Target, a MoaD/ThiS family protein from a Spirochaetota bacterium: MLITVHLFGSLQRFSQPDTPGIRKMDVPKGSRVEDLIKMLKTKDREVVASAINSKTCPFDKELQDGDDVFLITALGGG

Starting antibody Fv, numbered sequentially along each chain: VH: EVQLQESGAELMKPGASVKISCKATGYDITDYDMEWIKQRPGHSLEWIGEIDPEDGDTYYNEKVKGKVTFTADASSNTAYMQLSSLTSEDSAVYYCARRTLGHFYWGQGTTLTVSS VL: DIELTQSPATLSVTPGDSVSLSCRASQSVSYNLHWYQQKSHESPRLLIKYISTRESGIPSRFSGSGSGTDFTLSINSVETEDFGVYFCQQASSDPITFGGGTKLDIK

Here is the predicted structure of the unmutated complex.
Amino acid sequence: MLITVHLFGSLQRFSQPDTPGIRKMDVPKGSRVEDLIKMLKTKDREVVASAINSKTCPFDKELQDGDDVFLITALGGG
Amino acid sequence: EVQLQESGAELMKPGASVKISCKATGYDITDYDMEWIKQRPGHSLEWIGEIDPEDGDTYYNEKVKGKVTFTADASSNTAYMQLSSLTSEDSAVYYCARRTLGHFYWGQGTTLTVSS
Amino acid sequence: DIELTQSPATLSVTPGDSVSLSCRASQSVSYNLHWYQQKSHESPRLLIKYISTRESGIPSRFSGSGSGTDFTLSINSVETEDFGVYFCQQASSDPITFGGGTKLDIK
Repeated sequence: MLITVHLFGSLQRFSQPDTPGIRKMDVPKGSRVEDLIKMLKTKDREVVASAINSKTCPFDKELQDGDDVFLITALGGG
Repeated sequence: EVQLQESGAELMKPGASVKISCKATGYDITDYDMEWIKQRPGHSLEWIGEIDPEDGDTYYNEKVKGKVTFTADASSNTAYMQLSSLTSEDSAVYYCARRTLGHFYWGQGTTLTVSS
Repeated sequence: DIELTQSPATLSVTPGDSVSLSCRASQSVSYNLHWYQQKSHESPRLLIKYISTRESGIPSRFSGSGSGTDFTLSINSVETEDFGVYFCQQASSDPITFGGGTKLDIK
């Protein structure tokens, strides 16, 4: 199934060459947000929250075909 | 089965240094960050910091500035924490933990006793 | 630093009682709030991840709820193996922090 991943800040390094801040990923049915994060090979500390279709969600939320997934970087007081 | 096996209990004198090991089995340590946590009786659990075993990047709690050094050896699938200039305040149980996004899977802990 | 305040510090119950344990964060932690059980002489064990998701192998009598800054771990019909200390943990902001724990004791 095809997922559109929206990447912000330092995560933009994983963008597709033609579309800054966006990566389309083809993943198996039953995949979860955490599976997308693992496939990107980010550091776990880089992604602190996620949203699907403008609604925040836990990382174990199951994906649906055509979902827009937003990966939120650490904005903490460091 | 995923397991984290820490080195055995340590009895140390003040001023010494100690190196605690954390050997992973059932997964490759370069796939996940490794955390270190201190537990003293009568105190909250304290996050010491984190190492990314893939590139060696480290992140330390400011409260442990200059006390702690993390290393990792991918070929032995083992992470290490070195504590220097030991004092009685360092007596605690020390855990390594595999970080999976935000939550932890813990080793069995290493008891460190610093006898003054 | 994000402070996690757990209450009560100690909760004495009889097996079969149902209980609720509180964790309050000093600022929003989104879904990055997790619960652990630590029995005497054991390491912490993951119970609940992302506020409400039970880890594989955790009995259905454990449940998590809450949002933003106020979180609850519920145990329906406490069993003798449930006695121990329960911690909440956040990973929304560095440093990673833990609550002070709630000790669940037999009455």

Every structure and outcome here is computed rather than measured, so all statements about binding are predictions.

## Variant 1

VH Y32S + VH D55E + VH D57R + VL Y50F are applied to the starting design, the first parent. VH Tyr32 hydrogen-bonds to target Lys38, and both aspartates form salt bridges with target Lys43. VL Tyr50 hydrogen-bonds to target Glu34 and lies against Pro58, Phe59 and Asp60.

The variant is far inferior by the score and yields no reliable complex. Placing arginine near a lysine while removing two hydrogen-bonding groups may be responsible.

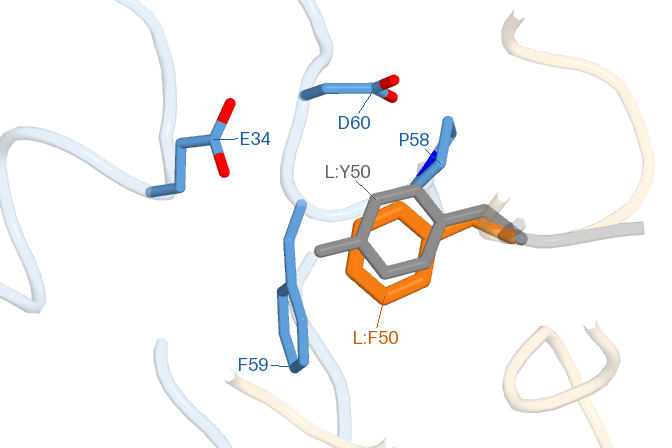
VL Y50F with target Glu34, Pro58, Phe59 and Asp60, showing the old side chain in gray, the new in orange and the target in blue. Dashes in these pictures mark polar contacts in a single prediction; only those that persist from model to model count as bonds in the text.

## Variant 2

VH D55T + VL Y50W + VL T53A + VL S93K changes two of those positions again, along with VL Thr53, which hydrogen-bonds to target Asp60, and the noncontacting VL Ser93.

The score is essentially level, and the parent stays. VL Trp50 covers target Glu34, Phe59 and Asp60. VH positions 55 and 57 lose their bridges to target Lys43, but VH Glu54 gains one, which may compensate.

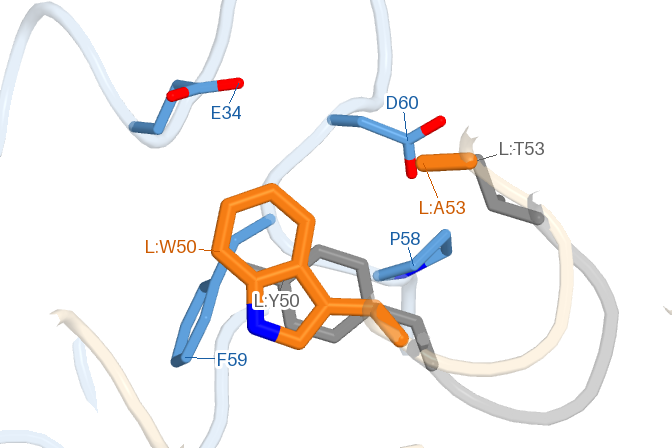
VL Y50W + VL T53A with target Glu34, Pro58, Phe59 and Asp60.

## Variant 3

VH D57Y + VL Y50V replaces a partner of target Lys43 and the ring lying on target Pro58 to Asp60.

By the score this pair is much inferior, and no dependable binding mode emerges. Valine is probably too short to cover that loop, and tyrosine lacks the aspartate's charge.

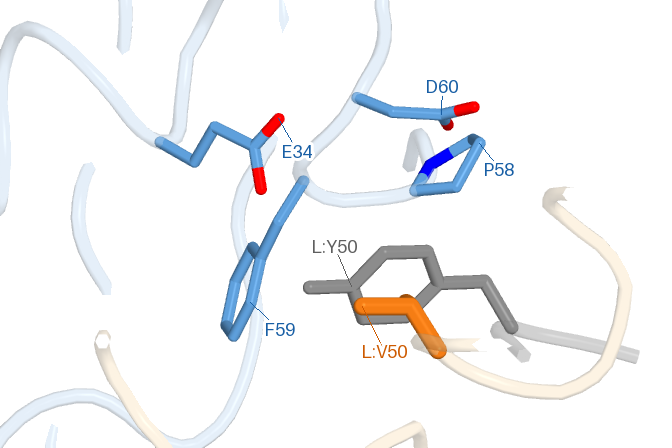
VL Y50V with target Glu34, Pro58, Phe59 and Asp60.

## Variant 4

In VH M34F + VL T53S, the methionine has no stable target contact, while the threonine rests against target Asp60 and hydrogen-bonds to it.

Superior by the score, this becomes the parent. VL Ser53 keeps the hydrogen bond and VH Phe34 makes no lasting contact, so the contacts leave the gain unexplained.

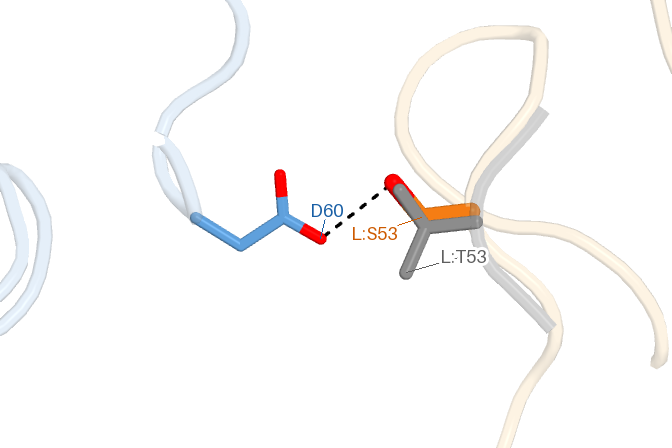
VL T53S with target Asp60.

## Variant 5

Next is VH I29L + VH T100W + VL N32Q + VL S92L. VH Ile29 makes no contact, VH Thr100 grazes target Asp44, VL Asn32 hydrogen-bonds to the backbone of target Val48, and VL Ser92 brushes that valine.

The variant is superior by the score, and all four substitutions carry forward. VH Trp100 lies against target Glu34, Lys38 and Asp44, hydrogen-bonding to Glu34. VL Leu92 packs against target Val48, and VH Arg99 gains a bridge to target Asp44. The added packing plausibly outweighs the hydrogen bonds lost at VL positions 32 and 50.

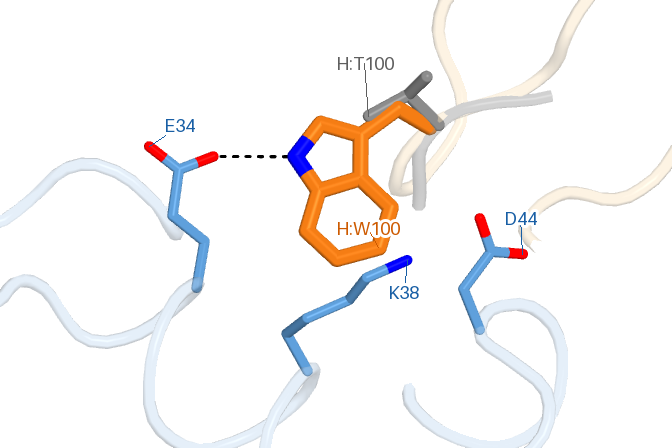
VH T100W with target Glu34, Lys38 and Asp44.

## Variant 6

VH D55A + VH R99N removes a bridge to target Lys43 and the CDR-H3 arginine, which lies against target Asp44 and Arg45 and pairs with the former.

The result is markedly inferior by the score. VH Asn99 only skims target Arg45, and all three CDR-H2 bridges to target Lys43 vanish. Since variant 2 tolerates losing VH Asp55, the arginine is the likelier cause.

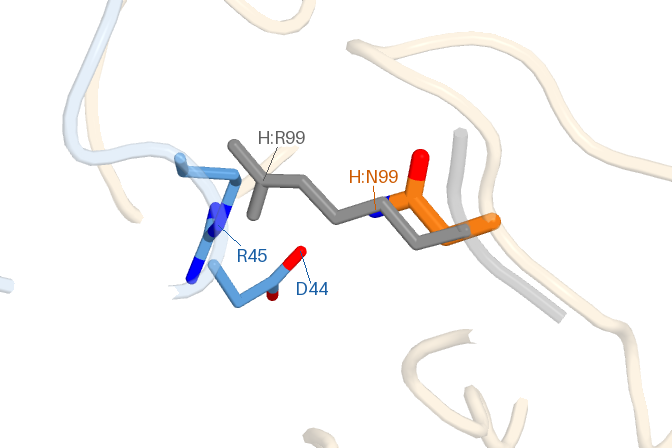
VH R99N with target Asp44 and Arg45.

## Variant 7

VH Y32A + VL D94W alters a tyrosine now only grazing target Lys38 and an aspartate bridged to target Arg45.

It proves far inferior by the score. VL Trp94 contacts target Arg45, Val48 and Ala74, while VH Asp33 and VH Asp57 pair with Arg45 and VH Tyr59 leaves it. The bulky ring may distort the arginine's site.

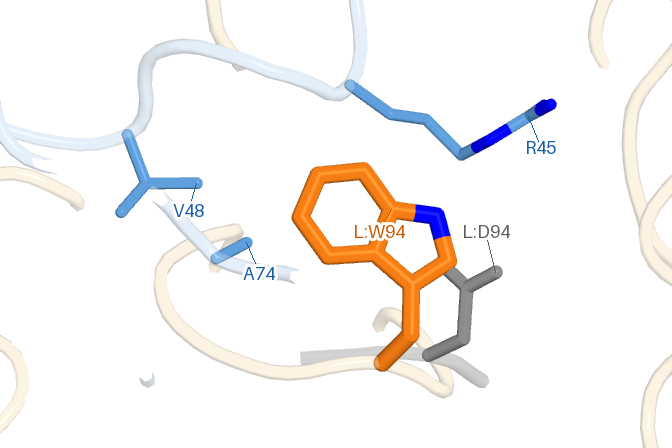
VL D94W with target Arg45, Val48 and Ala74.

## Variant 8

VH Y32I + VH D33A changes the same tyrosine and its neighbor, an aspartate close to the like-charged target Asp44.

This pair is superior by the score and gives the new parent. Neither new residue holds a target contact. VL Gln32 hydrogen-bonds to the target Val48 backbone, while VH Trp100 leaves target Glu34. Relief of charge repulsion is a plausible explanation, though neither substitution is tested alone.

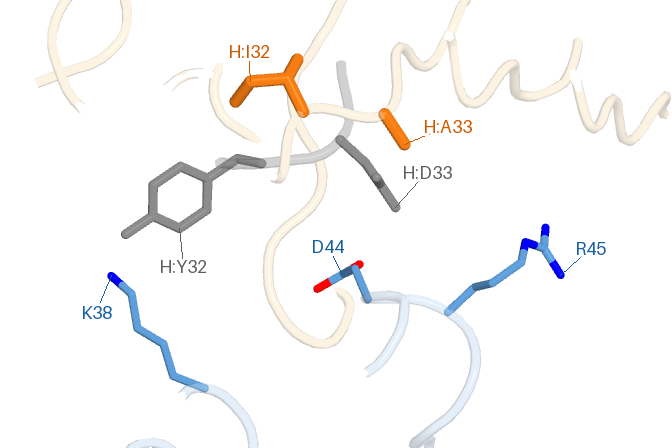
VH Y32I + VH D33A with target Lys38, Asp44 and Arg45.

## Variant 9

VH D55W + VL A91Y puts large rings in place of an aspartate bridged to target Lys43 and an alanine just touching target Val48.

The score marks it as much inferior. VH Trp55 lies against target Lys43, and VL Tyr91 hydrogen-bonds to target Arg45. However, VH Asp52 loses its bridge and VL Gln32 its hydrogen bond, suggesting that the added bulk displaces existing contacts.

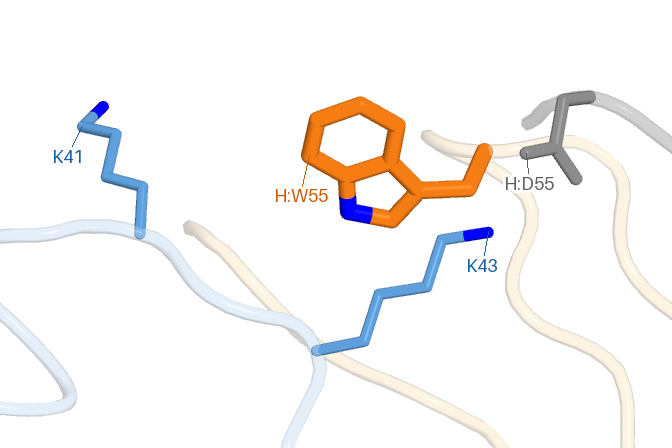
VH D55W with target Lys41 and Lys43.

## Variant 10

VH Y59E + VL Y31N replaces two tyrosines, the first resting on target Arg45 and the second on target Thr56, Cys57 and Pro58.

Far inferior by the score, the variant has no trustworthy docked structure. Glutamate could in principle pair with arginine, but the smaller polar residues probably cannot replace the rings' broad surfaces.

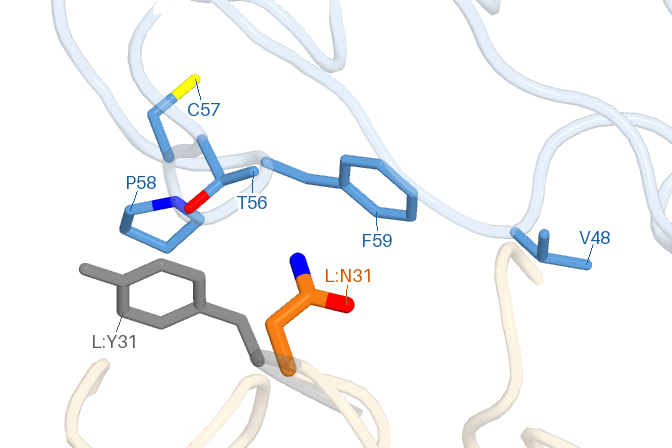
VL Y31N with target Val48, Thr56, Cys57, Pro58 and Phe59.

## Variant 11

VH D57R + VH R99Q changes partners of target Lys43 and Asp44, respectively.

The outcome is greatly inferior by the score. VH Arg57 sits near the like-charged target Arg45. VH Gln99 contacts that arginine but cannot form a salt bridge with target Asp44. Both charge changes probably hurt.

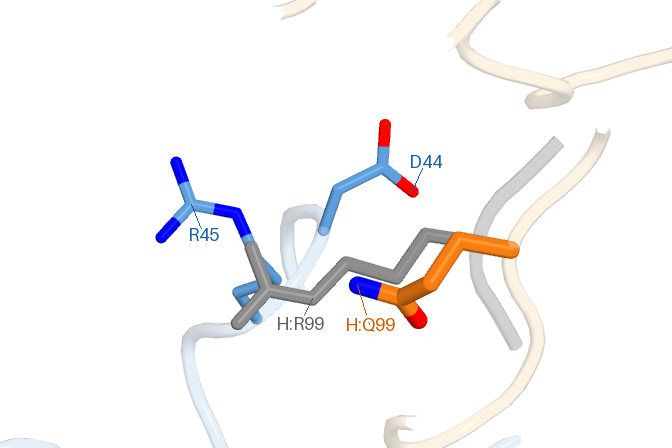
VH R99Q with target Asp44 and Arg45.

## Variant 12

In VH G102E + VL S53T, the glycine lightly touches target Asp44 and the serine hydrogen-bonds to target Asp60.

This one is far inferior by the score, with no reliable placement on the target. The starting design accommodates VL Thr53, so suspicion falls on the glutamate, which adds bulk and negative charge near target Asp44.

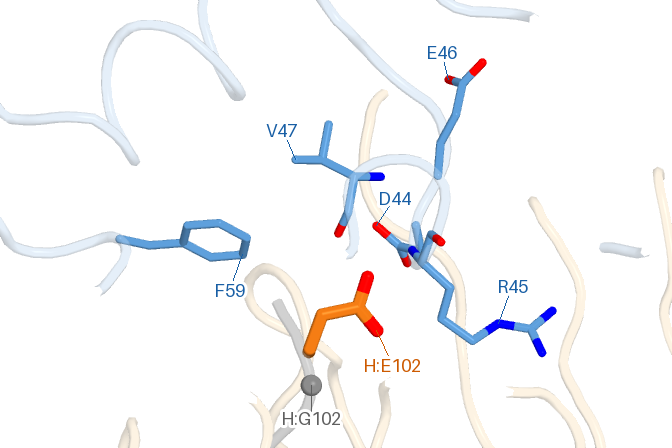
VH G102E with target Asp44, Arg45, Glu46, Val47 and Phe59.

## Variant 13

VH R99E + VL D94Q reverses the charge facing target Asp44 and neutralizes a partner of target Arg45.

By the score it is heavily inferior. Both new residues touch target Arg45, VL Gln94 only faintly, and neither forms a salt bridge. As in variants 6 and 11, VH Asp52 and VH Tyr59 lose their contacts, suggesting that VH Arg99 helps position this whole region.

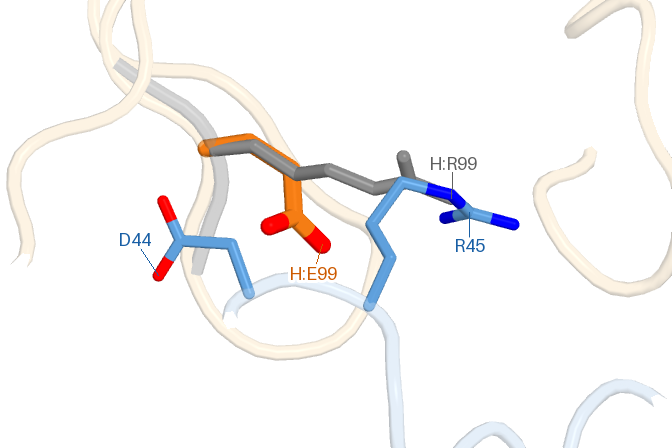
VH R99E with target Asp44 and Arg45.

## Variant 14

The substitutions are VH D31E + VL Y31H + VL L92E + VL D94G. VH Asp31 has no stable contact, while the three VL residues engage target Thr56 to Pro58, Val48 and Arg45, respectively.

The combination is much inferior by the score. VL His31 preserves the loop contacts, but VL Glu92 and VL Gly94 disengage. Losing both nonpolar packing and a salt bridge in CDR-L3 is the likely cost.

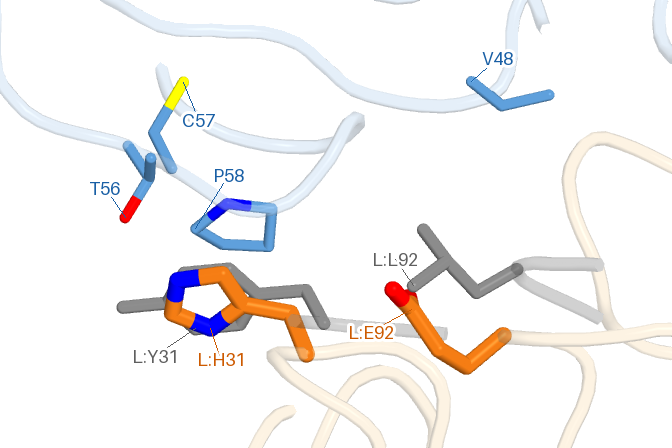
VL Y31H + VL L92E with target Val48, Thr56, Cys57 and Pro58.

## Variant 15

VH R99D + VH W100S + VL Y50F + VL S53G alters the CDR-H3 contacts with target Asp44, Arg45 and Lys38, and the CDR-L2 contacts with target Pro58 to Asp60.

It is far inferior by the score, and the complex is too uncertain to interpret. An acid facing target Asp44 may combine with the lost tryptophan surface and serine hydrogen bond.

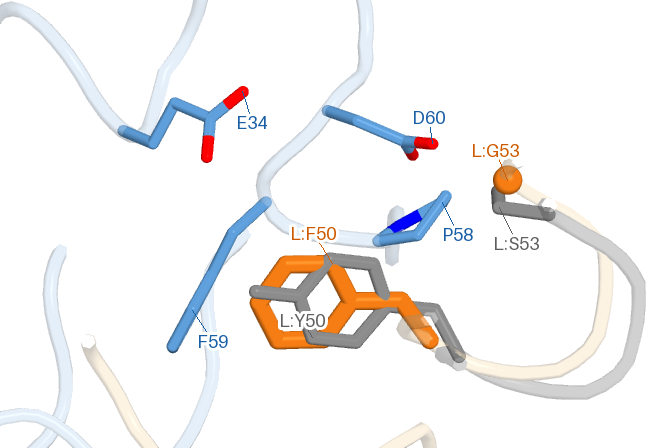
VL Y50F + VL S53G with target Glu34, Pro58, Phe59 and Asp60.

## Variant 16

In VH D28T + VH R99F + VL Y31K + VL Y50F, the aspartate grazes target Lys38 and the arginine pairs with target Asp44. The tyrosines cover the target loop from Thr56 to Asp60.

Here the design is severely inferior by the score, without a credible binding mode. Losing the arginine's charge and the VL Tyr31 ring could explain it. VL Y50F never appears alone, so its share is unknown.

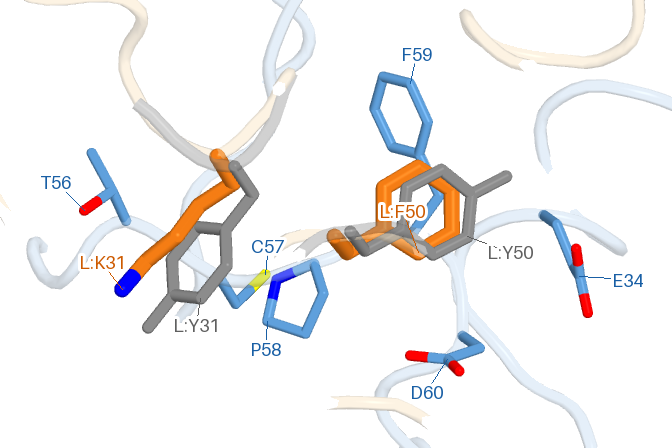
VL Y31K + VL Y50F with target Glu34 and Thr56 through Asp60.

## Variant 17

VH E50D + VH D52E + VH D57V + VL S53H changes one acid bridged to target Arg45, two bridged to target Lys43, and the serine bonded to target Asp60.

The score finds it much inferior. VH Asp50 and VH Glu52 keep their bridges, and VL His53 keeps the hydrogen bond while also touching target Pro58. Only VH Val57 loses contact, which does not fully explain so large a drop.

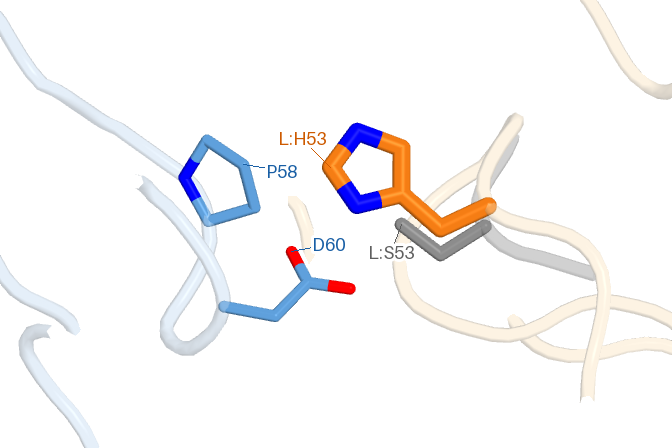
VL S53H with target Pro58 and Asp60.

## Variant 18

VH D55G + VH Y59L + VL Y31W + VL A91I changes residues touching target Lys43, Arg45, Thr56 to Pro58, and (lightly) Val48, in that order.

The variant is far inferior by the score. VL Trp31 retains the loop contacts, but the other three disengage. VH Asp52 loses its bridge, and VH Glu35 and VH Glu50 now lie near target Asp44. Lost pairing and new repulsion probably both contribute.

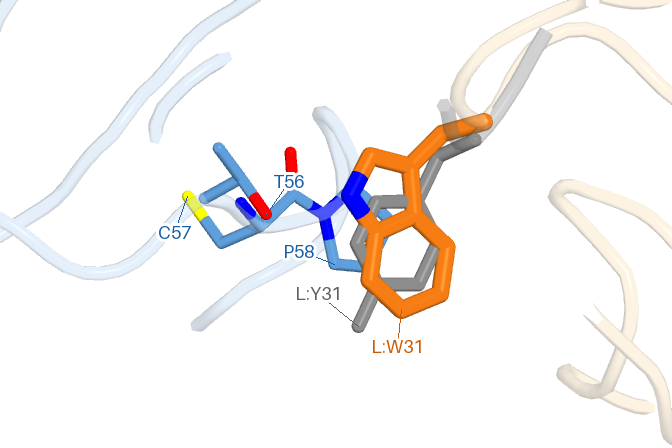
VL Y31W with target Thr56, Cys57 and Pro58.

## What the target wants

Variant 8 is the best design, far superior to the start by the score and with a confidently predicted interface. It carries VH I29L + Y32I + D33A + M34F + T100W and VL N32Q + T53S + S92L.

Final sequence: VH: EVQLQESGAELMKPGASVKISCKATGYDLTDIAFEWIKQRPGHSLEWIGEIDPEDGDTYYNEKVKGKVTFTADASSNTAYMQLSSLTSEDSAVYYCARRWLGHFYWGQGTTLTVSS VL: DIELTQSPATLSVTPGDSVSLSCRASQSVSYQLHWYQQKSHESPRLLIKYISSRESGIPSRFSGSGSGTDFTLSINSVETEDFGVYFCQQALSDPITFGGGTKLDIK

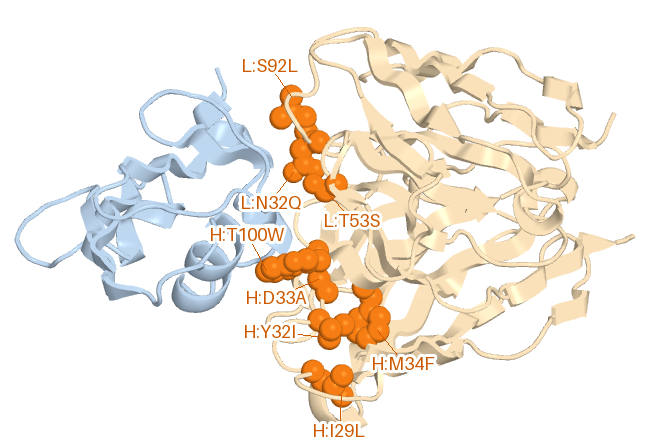
The final complex, with the target pale blue, the binder pale orange and side chains that differ from the start as orange spheres.

Because substitutions always come in groups, preferences at single positions are inferences. Around target Lys43, Asp44 and Arg45, the predictions favor matched charges. VH Asp52, Asp55 and Asp57 surround Lys43, though one variant tolerates threonine at VH 55. VH Glu50 and VL Asp94 pair with target Arg45, and VH Tyr59 supplies a ring against it. Target Asp44 suits VH Arg99, and every variant replacing that arginine is far inferior.

Elsewhere the predictions favor packing. VH Trp100 lies on target Lys38, and the unvaried VH Leu101 contacts target Glu34, Ile37 and Phe59 while hydrogen-bonding through its backbone to target Asp44. Target Val48 suits nonpolar VL Leu92 and an amide at VL 32 for its backbone. The target's Thr56 to Asp60 loop suits aromatic rings at VL 31 and 50, with a small hydroxyl side chain at VL 53 for Asp60.

The predictions disfavor acids near target Asp44 (VH 33, 99 and 102), arginine at VH 57, bulky residues at VL 91 and 94, and loss of the rings at VH 59, VL 31 and VL 50.